The starting design is a 94-residue helical minibinder directed at ClpS, the ATP-dependent Clp protease adapter protein, from Chloroflexota. All outcomes below are predictions drawn from modelled target–binder complexes, not measurements.

Target sequence: MSASDVWHETDTGRETGTDFDEAIEPRVKVFIHNDDVTPYDFVVIILQRFFGLNLLQAEHVTYIAHVSGRAYVTTLPKSEAEKRVGQAHFAAGLEGYPLTFTIEPE

Starting binder sequence: MEERARELAELVRRKLSRKDLKIFKAHLQFFVNELEEIGPDWEEVKRELRESLVFNLDIPKEDAEEIVSKVLRSAKNGEEFIELARLIRKLIPF

In silico complex, binder last:
Amino acid sequence: MSASDVWHETDTGRETGTDFDEAIEPRVKVFIHNDDVTPYDFVVIILQRFFGLNLLQAEHVTYIAHVSGRAYVTTLPKSEAEKRVGQAHFAAGLEGYPLTFTIEPE
Amino acid sequence: MEERARELAELVRRKLSRKDLKIFKAHLQFFVNELEEIGPDWEEVKRELRESLVFNLDIPKEDAEEIVSKVLRSAKNGEEFIELARLIRKLIPF
Repeated sequence: MSASDVWHETDTGRETGTDFDEAIEPRVKVFIHNDDVTPYDFVVIILQRFFGLNLLQAEHVTYIAHVSGRAYVTTLPKSEAEKRVGQAHFAAGLEGYPLTFTIEPE
Repeated sequence: MEERARELAELVRRKLSRKDLKIFKAHLQFFVNELEEIGPDWEEVKRELRESLVFNLDIPKEDAEEIVSKVLRSAKNGEEFIELARLIRKLIPF
């Protein structure tokens, strides 16, 4: 696979390992943290886009984070949470915002 | 309503730290604001309140669920929820 990535696919090797591991993955809680830089509307958009919250949910989470310093976002399988947190951090980084999410055990 | 509000206030003061009382009151205030505007219906508010309180309060889950249940039994609709929240703010002034 290293040098000849185009030729790596086999039906049997990929199918069994990946799907089974995801089925038993532990779930984790995602939290968002308040900061004094990131605009409210940007936070709402990030929550909707990367965490699938509807408008009410996203506005609520943003409000609680503002009032309390942090807020619960959602619970996801660990690998999915890491992926979405990474995407959110990358998107915020492109705008220069210090927006931060953390992951905690369920 | 006044009696239900006093019972709820006593419950949350007994179970919640000052930090979590602030979080609890913020939940009530957010949904009061939404219900007073053209916004979500009472059924949607109930669903979101339950999920959010349980995961934002730093207490055993069973205690958070008890608090949520008391809120939802104390207000039959959006108007009663607004009244309940106003009374709680008065009873827990910080």

The binder's helix 2 lies along a target helix, with binder Lys22, Ile23 and Ala26 near target Val67 and Ser68, and binder His27, Phe30 and Phe31 spread over target Leu56, His60, Tyr63 and Ile64. From helix 3, binder Phe55 and Asn56 reach target Tyr72 on a neighbouring strand. Each step makes one or more swaps in the parent, the best design so far.

## Step 1: position 26

The binder takes glutamate in place of Ala26, a helix 2 residue that rests against target Val67. The variant ranks far lower, and no reliable complex is predicted. A long, charged side chain probably cannot fit this close, nonpolar contact.

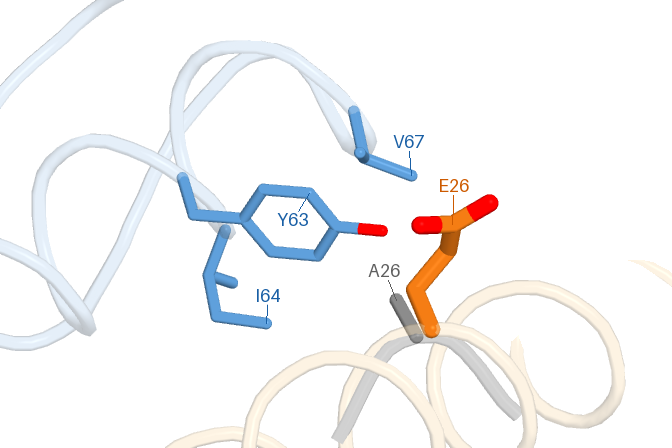
Glutamate (orange) in place of binder Ala26 (gray), overlaid on the parent's pose, with target Tyr63, Ile64 and Val67 (blue). These views use one predicted model apiece and draw its polar contacts as dashes; the text counts only contacts that most of the models share.

## Step 2: position 33

Arginine goes in place of binder Asn33, which has no consistent contact from helix 2. The modelled interface improves, and this variant becomes the parent. Arg33 lies against target Leu56, and the binder resettles: its Ile38 also reaches Leu56, its Ala26 moves from target Val67 to Tyr63, and its Phe30 trades target Glu59 and Tyr63 for Gln57. Arginine's long aliphatic stem may cover the leucine while its charge stays solvated.

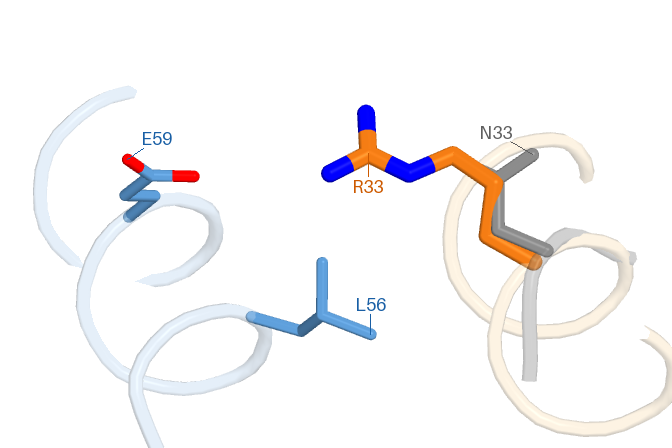
Arginine in place of Asn33, with the old binder overlaid on the new pose, beside target Leu56 and Glu59.

## Step 3: position 33

This step puts phenylalanine in place of binder Arg33, the residue against target Leu56. It underperforms in silico. Phe33 finds no lasting partner, and the binder slips partway back, with its Ile38 leaving Leu56. Hydrophobicity alone seems insufficient here; arginine's reach and flexibility may matter more.

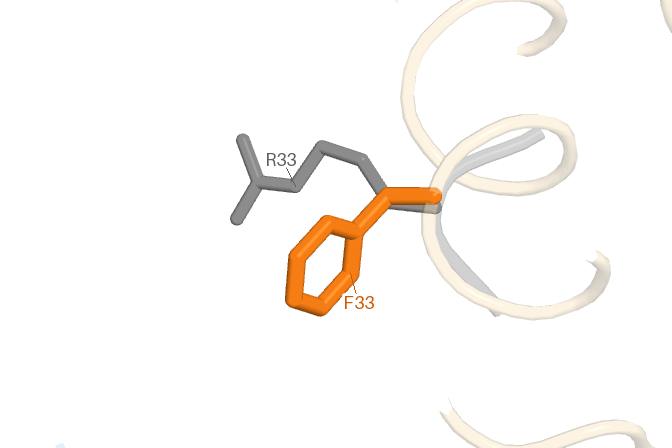
Phenylalanine in place of Arg33, with the old binder overlaid on the new pose and no target residue near enough to draw.

## Step 4: positions 30, 55 and 82

The binder receives valine in place of Phe30, leucine in place of Phe55 and valine in place of Ile82. Phe30 covers target Leu56, Gln57 and His60, Phe55 meets target Lys29 and Tyr72, and Ile82 in helix 5 makes no regular contact. The design ranks far worse, with no dependable placement. Two contacting rings disappear together, but no single swap can be blamed.

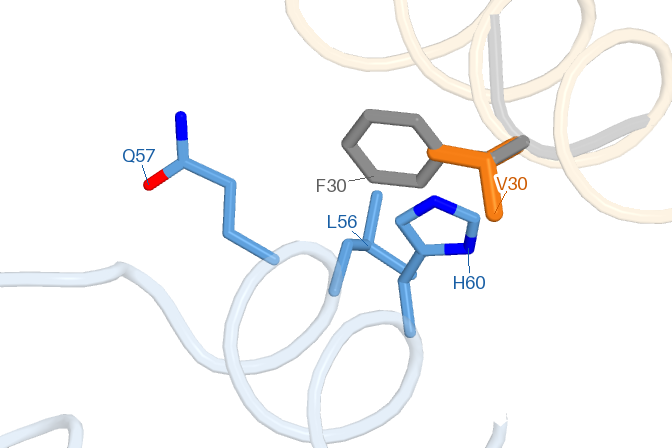
Valine in place of Phe30, overlaid on the parent's pose, with target Leu56, Gln57 and His60.

## Step 5: positions 23, 26 and 56

The binder swaps are glutamine in place of Ile23, serine in place of Ala26 and serine in place of Asn56. Ile23 touches target Ile64 and Ser68, Ala26 touches target Tyr63, and Asn56 meets target Ile64 while hydrogen-bonding to the Tyr72 backbone. The modelled interface deteriorates sharply, leaving the binder's position uncertain. Added polarity at nonpolar contacts and a shorter hydrogen-bonding side chain could each contribute.

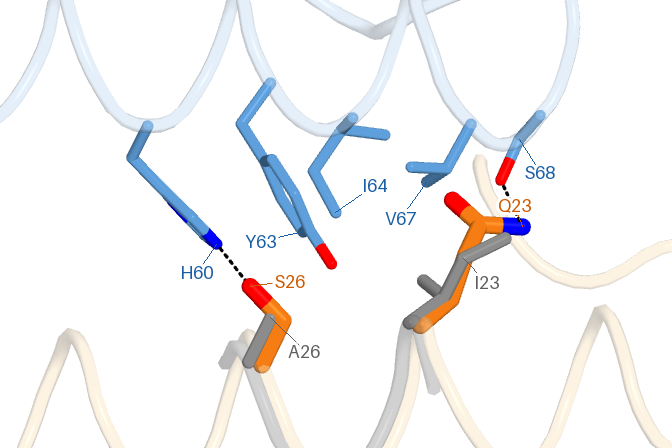
Glutamine in place of Ile23 and serine in place of Ala26, with target His60, Tyr63, Ile64, Val67 and Ser68.

## Step 6: position 26

Glycine in place of binder Ala26 removes the methyl group that touches target Tyr63. The variant ranks far lower and yields no trustworthy complex. Glycine probably leaves a gap and makes helix 2 more flexible. With step 1, this suggests a position suited to a small, helix-forming side chain.

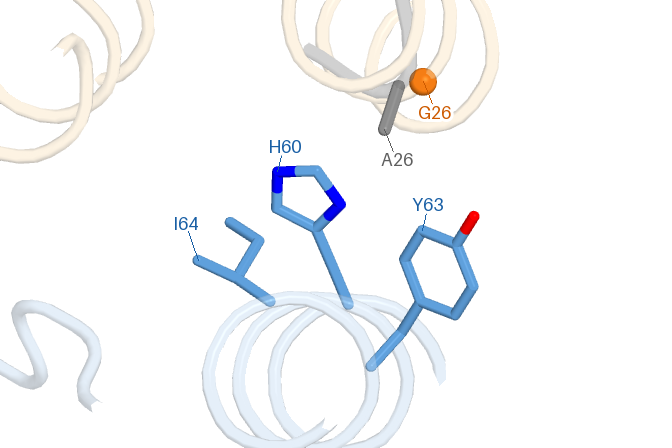
Glycine in place of Ala26, with target His60, Tyr63 and Ile64.

## Step 7: position 19

Methionine is tried in place of binder Lys19, which only grazes target Val67 and Ser68 from helix 2. The design ranks worse. Met19 does settle against Ser68, so the contacts do not explain the decline.

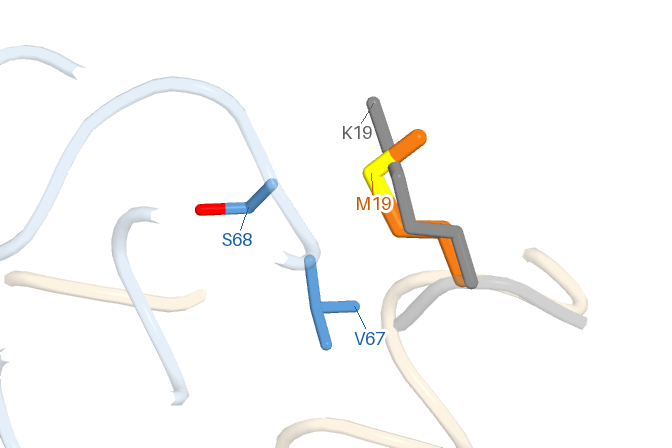
Methionine in place of Lys19, with target Val67 and Ser68.

## Step 8: positions 19, 30 and 55

This binder carries glutamate in place of Lys19, valine in place of Phe30 and tyrosine in place of Phe55. In the parent, Lys19 skims target Val67 and Ser68, Phe30 covers target Leu56, Gln57 and His60, and Phe55 adjoins target Lys29 and Tyr72. It underperforms heavily in silico, without a credible docked arrangement. Val30 recurs from step 4, but both times it has companions, so its own effect is unresolved.

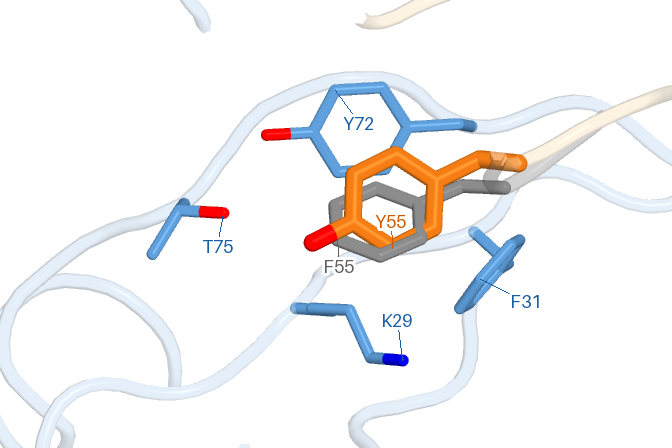
Tyrosine in place of Phe55, with target Lys29, Phe31, Tyr72 and Thr75.

## Step 9: positions 19, 27 and 56

The binder gets isoleucine in place of Lys19, leucine in place of His27 and phenylalanine in place of Asn56. Lys19 brushes target Val67 and Ser68, His27 lies against target His60 and Ile64, and Asn56 contacts target Ile64 and bonds to the Tyr72 backbone. The variant ranks far worse, and its placement is unreliable. Phenylalanine's side chain cannot form that hydrogen bond, which is one plausible cause among the three swaps.

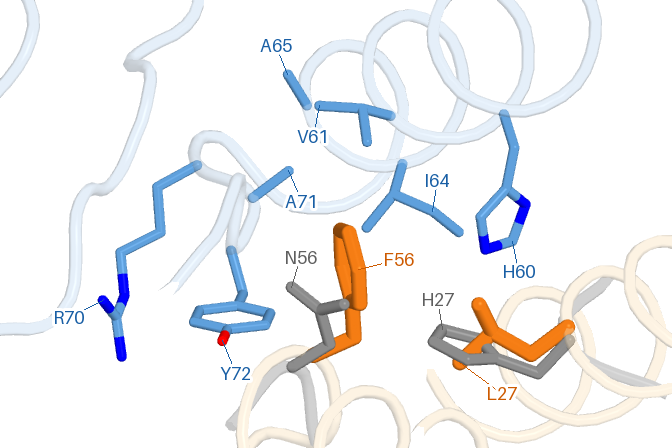
Phenylalanine in place of Asn56 and leucine in place of His27, overlaid on the parent's pose, with target residues including His60, Ile64 and Tyr72.

## Step 10: positions 38 and 55

The binder takes lysine in place of Ile38, a loop residue touching target Leu56, and tyrosine in place of Phe55, which meets target Lys29 and Tyr72. The pair outperforms the parent in silico, and both swaps are carried forward. Lys38 forms a salt bridge with target Glu59, while Tyr55 keeps the old ring's partners. As the binder shifts, its Ala26 returns to target Val67 and its Phe30 regains target Glu59 and Tyr63. The charge pair is a likely contributor, though neither swap is tested alone.

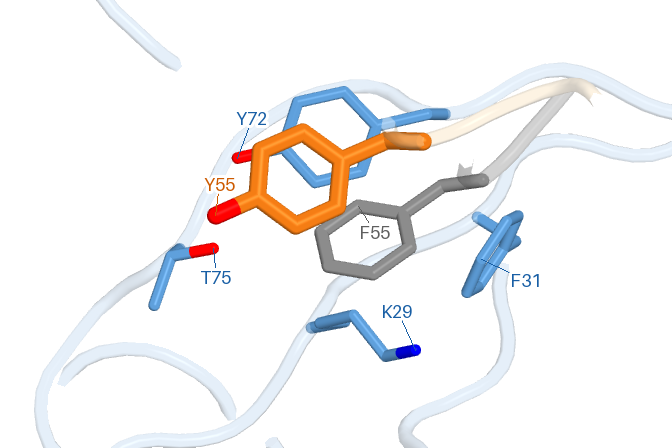
Tyrosine in place of Phe55, shown with target Lys29, Phe31, Tyr72 and Thr75.

## Step 11: positions 30 and 33

Tryptophan goes in place of binder Phe30, which spans target Leu56, Glu59, His60 and Tyr63, and histidine in place of binder Arg33, which now only skims Tyr63. The modelled interface deteriorates markedly. Trp30 misses Leu56, and His33 has no stable contact. Binder His27 and Glu48 also lose target His60, and binder Phe31 loses Leu56. The bulkier ring may hold the helices apart, although the loss of arginine could contribute.

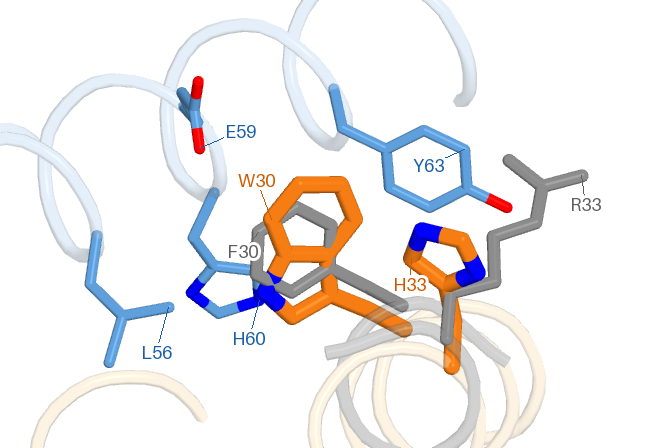
Tryptophan in place of Phe30 and histidine in place of Arg33, with target Leu56, Glu59, His60 and Tyr63.

## Step 12: position 31

The swap is tyrosine in place of binder Phe31, a helix 2 residue against target Leu56 and His60. The design ranks lower. Tyr31 retains both contacts, but binder Glu48 moves its hydrogen bond from target His60 to Gln57. The added hydroxyl may disturb nearby polar groups, though the contacts give no clear cause.

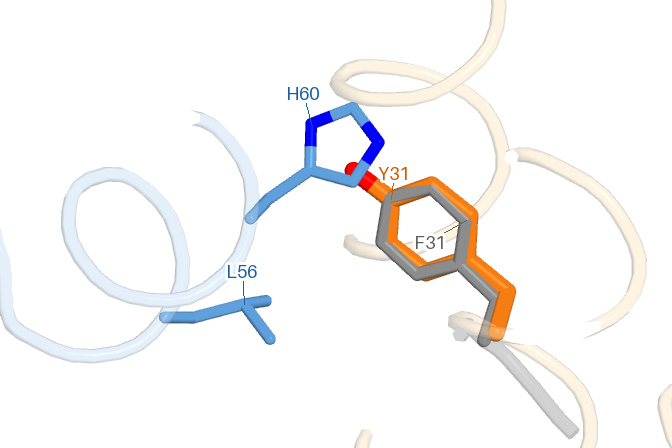
Tyrosine in place of binder Phe31, with target Leu56 and His60.

## Step 13: positions 22, 30 and 55

The binder receives asparagine in place of Lys22, valine in place of Phe30 and asparagine in place of Tyr55. Lys22 touches target Val67, Phe30 spans target Leu56, Glu59, His60 and Tyr63, and Tyr55 meets target Lys29 and Tyr72. The variant ranks higher and becomes the parent.

Asn22 leaves the interface, Val30 keeps Leu56 and His60, and Asn55 hydrogen-bonds to Lys29 while fitting against target Phe31 and Tyr72. In the adjusted pose, binder Ile23, Ala26 and Arg33 meet target Ile64, Tyr63 and Leu56, respectively. Smaller side chains may allow a closer seating, but credit belongs to the set. Given steps 4 and 8, the value of Val30 appears to depend on its surroundings.

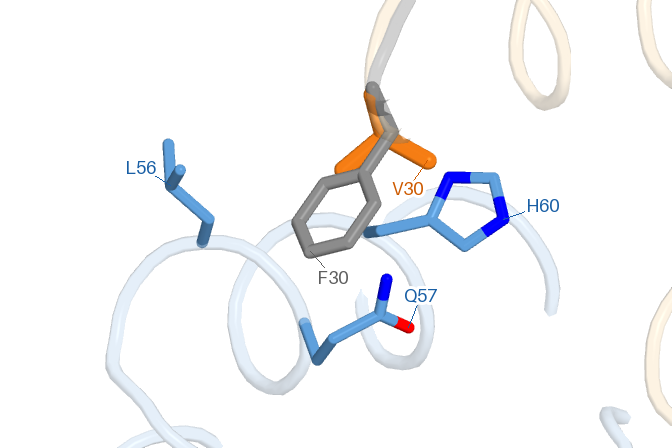
Valine in place of Phe30, with the old binder overlaid on the new pose, beside target Leu56, Gln57 and His60.

## Step 14: position 34

Methionine goes in place of binder Glu34, which hydrogen-bonds to target Asn54 and Gln57 and lies against Leu56 from helix 2. The variant ranks about level with the parent, which is retained. Met34 contacts target Leu56, Glu59 and His60, and the binder moves, loosening its hold on target Ile64. New nonpolar contact may roughly offset the lost hydrogen bonds.

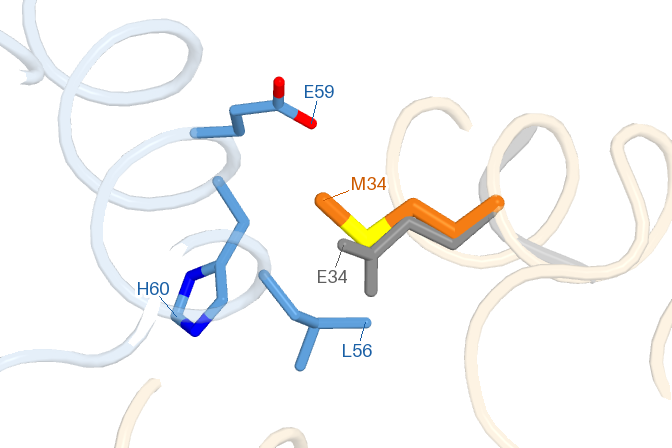
Methionine in place of Glu34, with the old binder overlaid on the new pose, beside target Leu56, Glu59 and His60.

## Step 15: positions 34 and 51

Methionine in place of binder Glu34, the partner of target Asn54, Leu56 and Gln57, is combined with arginine in place of binder Glu51. From helix 3, Glu51 touches target Tyr72 and hydrogen-bonds to Thr75, close to the similarly charged Glu106. The pair underperforms in silico. Met34 makes the same contacts as in step 14, while Arg51 only brushes target Gln57 and Tyr72. Since Met34 alone is neutral, Arg51 is the likely cause: losing the Thr75 bond seems to outweigh any relief of repulsion.

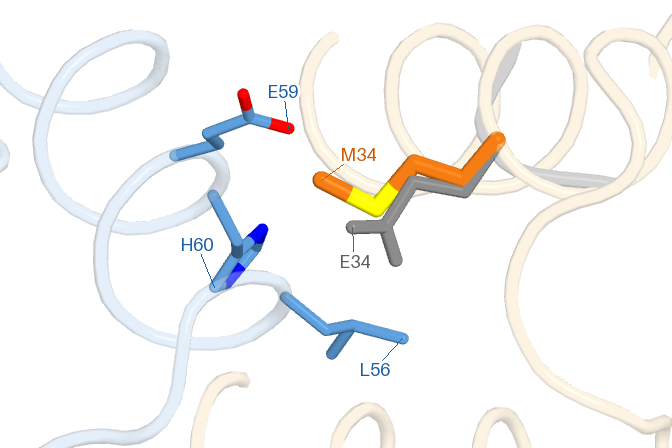
Methionine in place of Glu34, with the old binder overlaid on this variant's pose, near target Leu56, Glu59 and His60.

## Step 16: positions 23, 24 and 27

The binder takes valine in place of Ile23, valine in place of Phe24 and threonine in place of His27. Ile23 touches target Ile64, Phe24 has no persistent contact, and His27 meets target His60 and Ile64. The modelled interface is essentially no better or worse, so the parent stays. Val23 keeps Ile64, Val24 remains out of contact, and Thr27 gives up Ile64 but hydrogen-bonds to His60, perhaps an even trade.

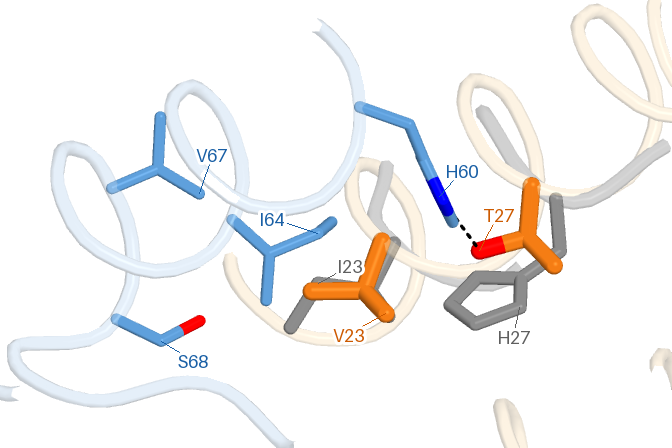
Valine in place of Ile23 and threonine in place of His27, with target His60, Ile64, Val67 and Ser68.

## The resulting design

The best design is that of step 13, carrying Asn22, Val30, Arg33, Lys38 and Asn55. It ranks far higher than the start, and its interface is predicted with confidence.

Final binder sequence: MEERARELAELVRRKLSRKDLNIFKAHLQVFVRELEEKGPDWEEVKRELRESLVNNLDIPKEDAEEIVSKVLRSAKNGEEFIELARLIRKLIPF

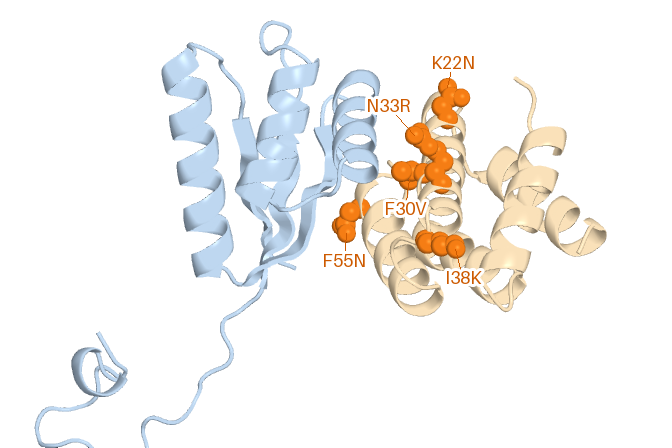
The whole final complex, with the target pale blue, the binder pale orange and side chains that differ from the start as orange spheres.

The predictions favor a binder that covers the target helix with modest, well-fitted side chains. Binder Ala26 sits at target Tyr63, with isoleucine or valine at position 23 and histidine or threonine at 27 serving target Ile64 and His60. Around target Leu56 and Gln57, they favor binder Phe31, a long Arg33, glutamate or methionine at 34, and Val30 when accompanied by Asn22 and Asn55. Binder Lys38 is retained, although its salt bridge is not among the final contacts.

Along the target's strands, the predictions favor hydrogen-bonding side chains: binder Glu51 to target Thr75, binder Asn55 to target Lys29, and binder Asn56 to the target's Tyr72 backbone. They disfavor glutamate or glycine at binder position 26, methionine at 19, tyrosine at 31, phenylalanine at 33 and probably arginine at 51. Tryptophan at 30 and replacements of Asn56 also warrant caution, though these are tested only alongside other swaps.